The target is an iron chaperone from Bifidobacterium tsurumiense.

Target sequence: MTENAVDAKLIEEYIAEQPEERQAILRKVHETIDAAIGQYTATMAYGMPTYRGRRNIIHFASQKHLLGIYPGSQAIVQFAEELKPYKTSKGAIQFPFDKPIPYELIGRIAKWGYGQQS

Starting nanobody, numbered sequentially along the chain: QVQLQESGGGLEQAGDSLRLSCAASGLTVSTYLMGWFRQAPGKEREFVAYIFPKSGSTYYTNSVKGRFTISRDNAKNTVYLQMNSLKPEDTAVYYCARLATTVEGGELVPYDYWGQGTQVTVSS

Backbone model:
């Protein structure tokens, strides 16, 4: 059994601990990020699922009313035009759960971040 | 006021066992993701083990899997790390942590809390 298989289960356990109504969204977020990036180690930086290559690439977290995506400040600048409809900070994007989650955008952000580490 | 107090570190020989304790106050260990981390001289701090709040599920870094066990005693509000079959490469300062993050004003605000650490030294 590979180390990555054990690490993937870490993220799945995080998702299983979240409210049932959130789990399908969070599972698709994980699947999207996993499909978008190559090799990574999963960890729980700041209590959040974290995808780490040579450095941390992207995190996500389930908050009370929103999905937090944490791709770092350079990604926020890179995708600024597409992120205009959403609340952002220096390193974070807020996606309310009561609106459609833009999985394709999340995947592109993750893929871009993965590419920056190499 | 949150406090995590590690204890149980010491000098051991390879192959020995040691149990670390992390007594918590100002937080309830069963409501947070709790973890053990370690930092060897000249290296980055690395995760060792996590225990999840609701399920109690545990996860380990590969180098300790099968040798170390994280557990908790909710009545004592304490998290443990049982370390068996110790190796010299396990030598490090071991930290207990409550891992969390919150969002304030649109900013990621780390809410992790770290204990002071306890030294574990394993001689060959």

Every structure and every change in binding described here is a computed prediction, not a measurement.

The first variant is K54→R, in the binder's CDR2 loop, and the predicted result is a neutral change. Arginine rests against the target's E17 and hydrogen bonds to it just as lysine does. A salt bridge from binder framework residue E44 to target R52 disappears at no apparent cost. The starting design remains the current lead.

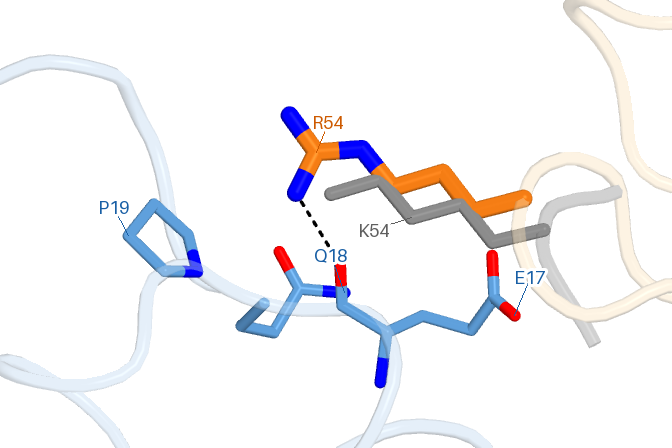
K54→R beside target E17, Q18 and P19, with the old side chain in gray, the new one in orange and target residues in blue. Throughout, dashed lines are the polar contacts of just the one model drawn; the text follows the consensus of the predictions, so the two can differ.

Modelling S55→D with S57→K against the target places the pair far below the current lead. Both CDR2 serines hydrogen bond to target E13, and S55 also bonds to target E17. The variant has no reliably predicted binding position. An aspartate beside two glutamates would plausibly be repelled, but the two edits are not tested separately.

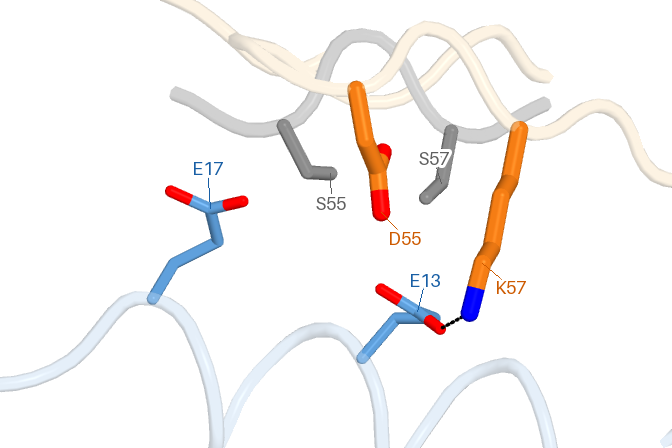
S55→D and S57→K, with target E13 and E17.

When D112→I is applied in CDR3, binding is expected to weaken. Isoleucine lies against target Y46 as aspartate does, so the local contacts don't explain the drop. Farther away, binder F52 loses touch with target M44, and the salt bridge to target R52 goes.

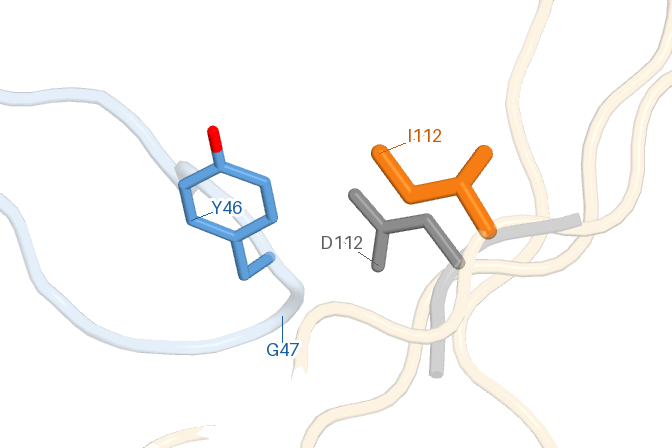
D112→I beside target Y46 and G47.

For F52→N, the prediction is a large setback. This CDR2 phenylalanine sits at the heart of the interface, touching target L10, E13, Y14 and E17 on a helix and M44 on a nearby loop. Asparagine is smaller and polar, probably a poor cover for that surface, and no convincing complex emerges.

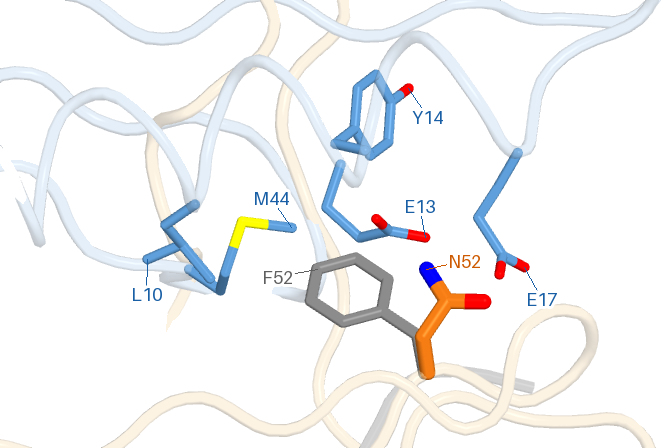
F52→N laid onto the current lead's pose, among target L10, E13, Y14, E17 and M44.

Together, Y50→Q and K54→N are predicted to land far below the current lead. In CDR2, Y50 leans on target L10 and M44 and hydrogen bonds to target T43 and the M44 backbone, while K54 engages target E17. With both replaced, the binder cannot be placed with confidence. Losing the aromatic ring is a likely cause, though either edit could contribute.

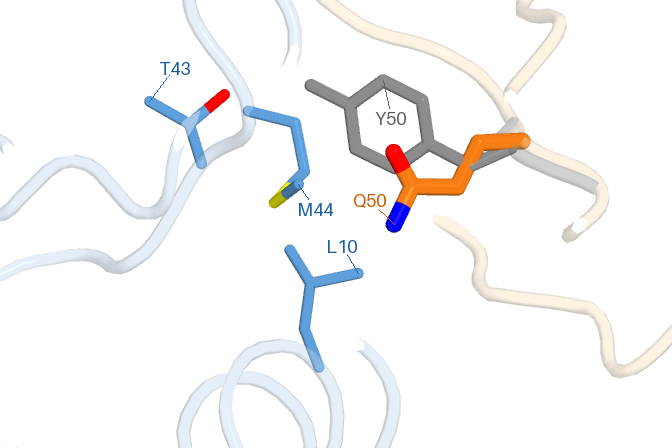
Y50→Q laid onto the current lead's pose, near target L10, T43 and M44.

With A100→V and T101→Y in CDR3, the modelled grip on the target weakens. Position 100 only grazes target Y46 and G47, before and after. Tyrosine at 101 keeps the backbone-to-backbone hydrogen bond with Y46, but trades threonine's side-chain bond for packing against target Y46, M48 and A61. Binder E107 also reaches target K90, while binder F52 leaves target M44 and the salt bridge is lost. New contacts do not necessarily add up to a better interface.

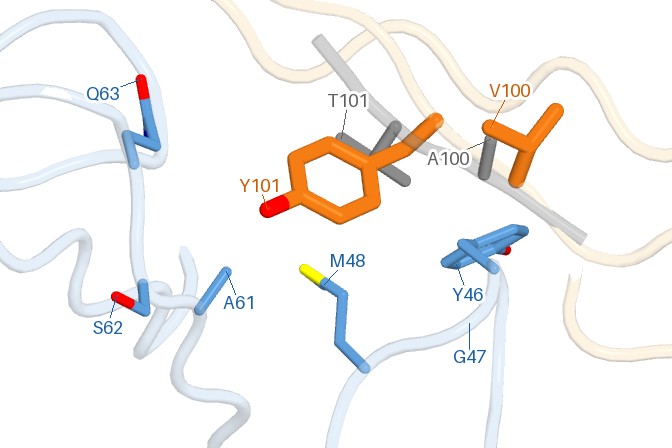
A100→V and T101→Y, with target Y46, G47, M48 and A61.

The computed verdict on L33→Y with G56→V is a setback. In CDR1, tyrosine keeps leucine's contact with target M44, adds one with target Y14 and hydrogen bonds to target Q18. In CDR2, valine gives up glycine's faint contact with target E17. Binder Y50 loses its bond to target T43, and binder F52 its contact with M44. The larger ring may crowd its neighbours, or valine may strain a turn that suits glycine.

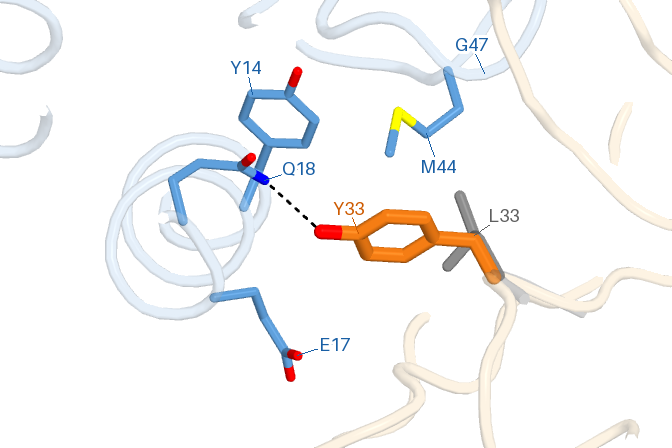
L33→Y near target Y14, Q18 and M44.

Prediction puts L33→F with Y59→R far below the current lead. Originally, L33 touches target M44, while Y59 in CDR2 lies along target K9, L10 and E13. The variant yields no trustworthy arrangement to compare. Arginine may be unwelcome beside the positive K9, but the extra bulk at binder position 33 could also be responsible.

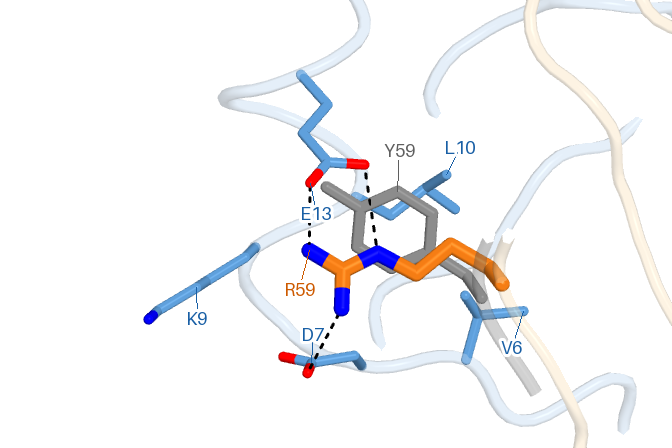
Y59→R with target K9, L10 and E13.

When F52→A is applied, binding is expected to weaken sharply. A methyl group cannot span the target helix and M44 as the ring does, and the model finds no dependable binding position. Since alanine is nonpolar, this suggests that asparagine's problem here goes beyond polarity and that size matters.

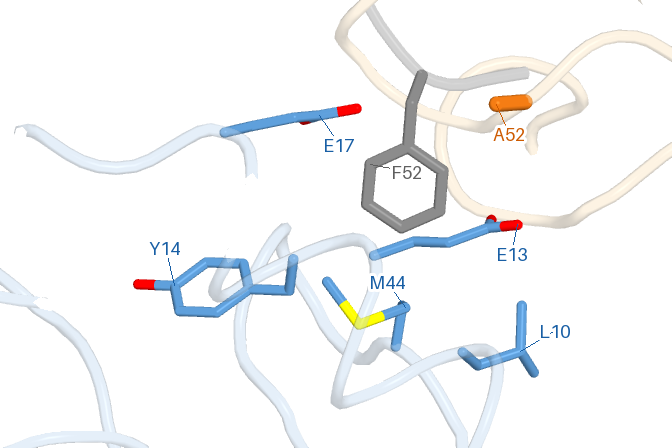
F52→A among target L10, E13, Y14, E17 and M44.

For T101→V, the forecast is a neutral change. Valine has nearly threonine's shape but no hydroxyl, so the side-chain hydrogen bond to target Y46 goes while the backbone one stays. The salt bridge drops out too. In possible compensation, valine touches target M48, and binder L108 picks up target G68 and A92. The edit is not carried forward.

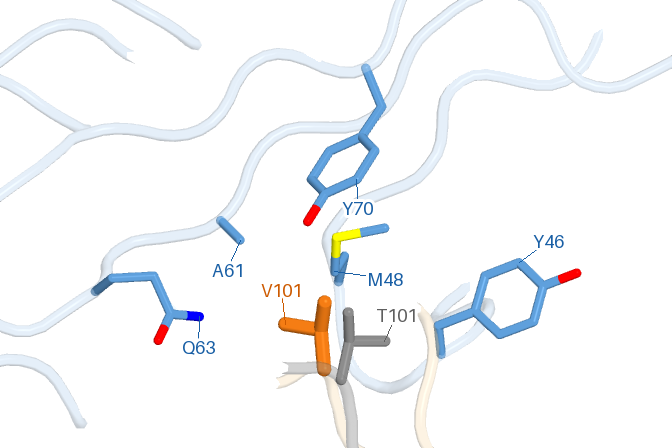
T101→V near target Y46, M48 and Q63.

Modelled against the target, F52→K falls far below the current lead. Once more, no credible complex forms. Lysine has length, but a flexible, charged chain seems no substitute for a flat ring against target L10, Y14 and M44, even with the target's acidic E13 and E17 close by.

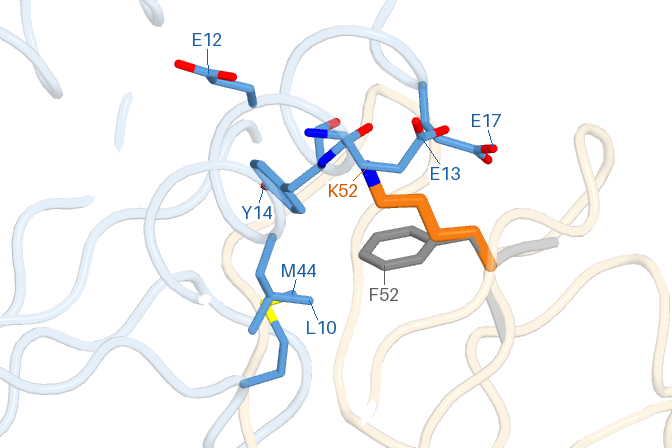
F52→K laid onto the current lead's pose, with target L10, E13, Y14, E17 and M44.

With Y59→F, binding is predicted to strengthen. Removing the hydroxyl costs a hydrogen bond to the backbone of target K9, but the ring still lies along target K9, L10 and E13. Packing appears to be what counts here, and the bond may not have repaid the cost of taking the hydroxyl out of water. This variant becomes the current lead.

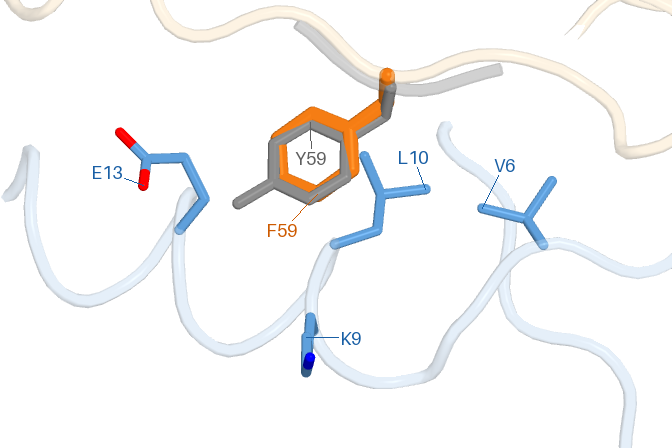
Y59→F beside target V6, K9, L10 and E13.

The predicted outcome of L99→D, in CDR3, is a large setback. Leucine only brushes target M44, Y46 and G47, and aspartate still brushes the last two, yet the whole binder shifts. Binder Y50 comes off target L10, binder F52 comes off target M44, and binder T101 loses its side-chain bond to target Y46. Leucine may support the binding loops from a sheltered spot where a charge is costly.

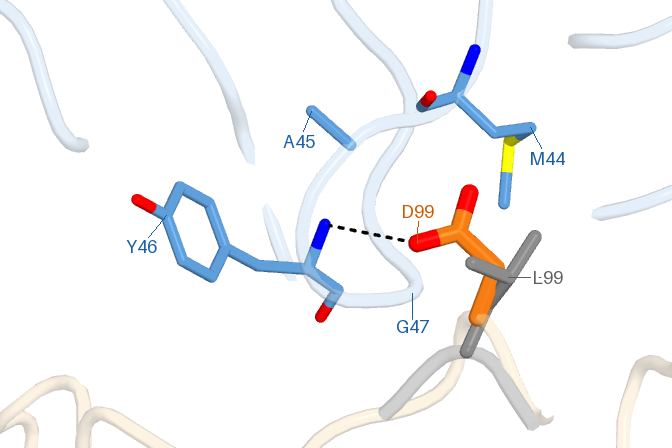
L99→D near target M44, Y46 and G47.

Modelling places S55→Y with G56→R above the current lead. Tyrosine gives up serine's side-chain hydrogen bonds to target E13 and E17, keeps the backbone bond to E17 and settles against that residue. Arginine, like glycine, only skims E17, although its charge may suit this acidic patch. Binder E107 gains contact with target S89, and binder K54 loses one bond to target E17. Either edit could drive the gain, and both join Y59→F in the current lead.

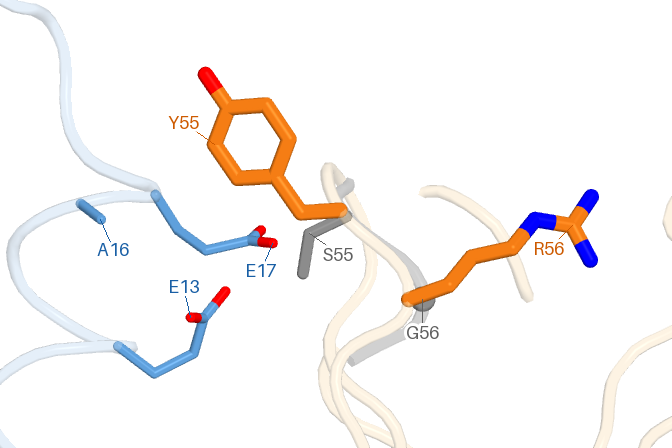
S55→Y and G56→R beside target E13, A16 and E17.

When Y50→V and G106→F are applied, binding is expected to weaken greatly. Valine no longer holds on to target L10 and M44 as tyrosine does. In CDR3, phenylalanine touches target K87, but glycine's backbone hydrogen bond to target Q94 is gone. Binder L33 and F52 both lose target M44, and binder T101 loses its backbone pairing with target Y46. Fresh contacts with target A16 and Q63 evidently do not make up for this, and the damage cannot be assigned to one edit.

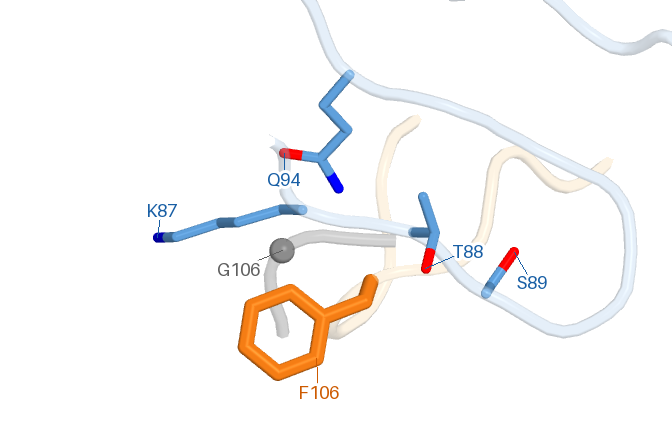
G106→F near target K87, S89 and Q94.

For K54→R with Y55→S, the computed result is a setback. Arginine matches lysine's contacts with target E17. Serine recovers its hydrogen bonds to target E13 and E17 but lacks the ring's packing, and binder E107 and L108 lose target S89 and G68, respectively. Because K54→R alone was neutral in the starting design, the loss of tyrosine is the likelier cause. The current lead stays.

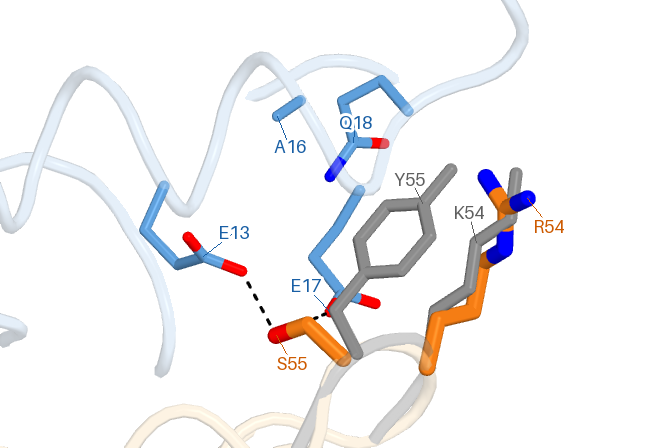
K54→R and Y55→S, with target E13, A16, E17 and Q18.

The best design overall carries Y59→F, S55→Y and G56→R. It is predicted to bind far better than the starting nanobody, and its interface is modelled with moderate confidence.

Final sequence: QVQLQESGGGLEQAGDSLRLSCAASGLTVSTYLMGWFRQAPGKEREFVAYIFPKYRSTFYTNSVKGRFTISRDNAKNTVYLQMNSLKPEDTAVYYCARLATTVEGGELVPYDYWGQGTQVTVSS

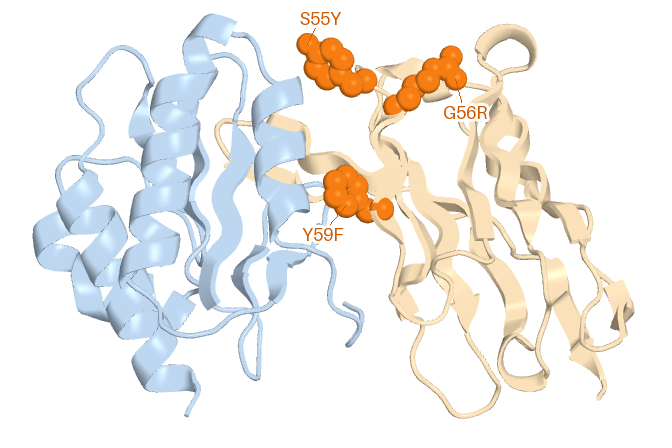
The whole final complex, with the target in pale blue, the binder in pale orange and side chains that differ from the start as orange spheres.

For this target, the predictions favor a binder that lays aromatic CDR2 side chains over the target helix from K9 to E17 and the neighbouring M44. Binder F52 is the clearest anchor, since small, polar and charged replacements all fare far worse. Binder position 59 prefers phenylalanine to tyrosine, and tyrosine at 55 paired with arginine at 56 beats serine and glycine. At both 55 and 59, ring packing appears to matter more than side-chain hydrogen bonds. Binder Y50, L33 and S57 look worth keeping, although each was only changed alongside another edit, while position 54 accepts lysine or arginine in the starting design.

CDR3 covers the rest of the site, around target Y46 and the strands bearing target Y70 and Q94. Here the predictions favor keeping binder L99 and D112, with a compact threonine or valine at 101 whose backbone pairs with target Y46. They argue against aspartate at binder position 99 and, less certainly, against an acid facing target E13 and E17 or extra bulk at binder positions 33 and 101. New contacts deserve particular caution when they come at the price of binder F52's contact with target M44, because every variant seen to lose it is predicted to bind worse.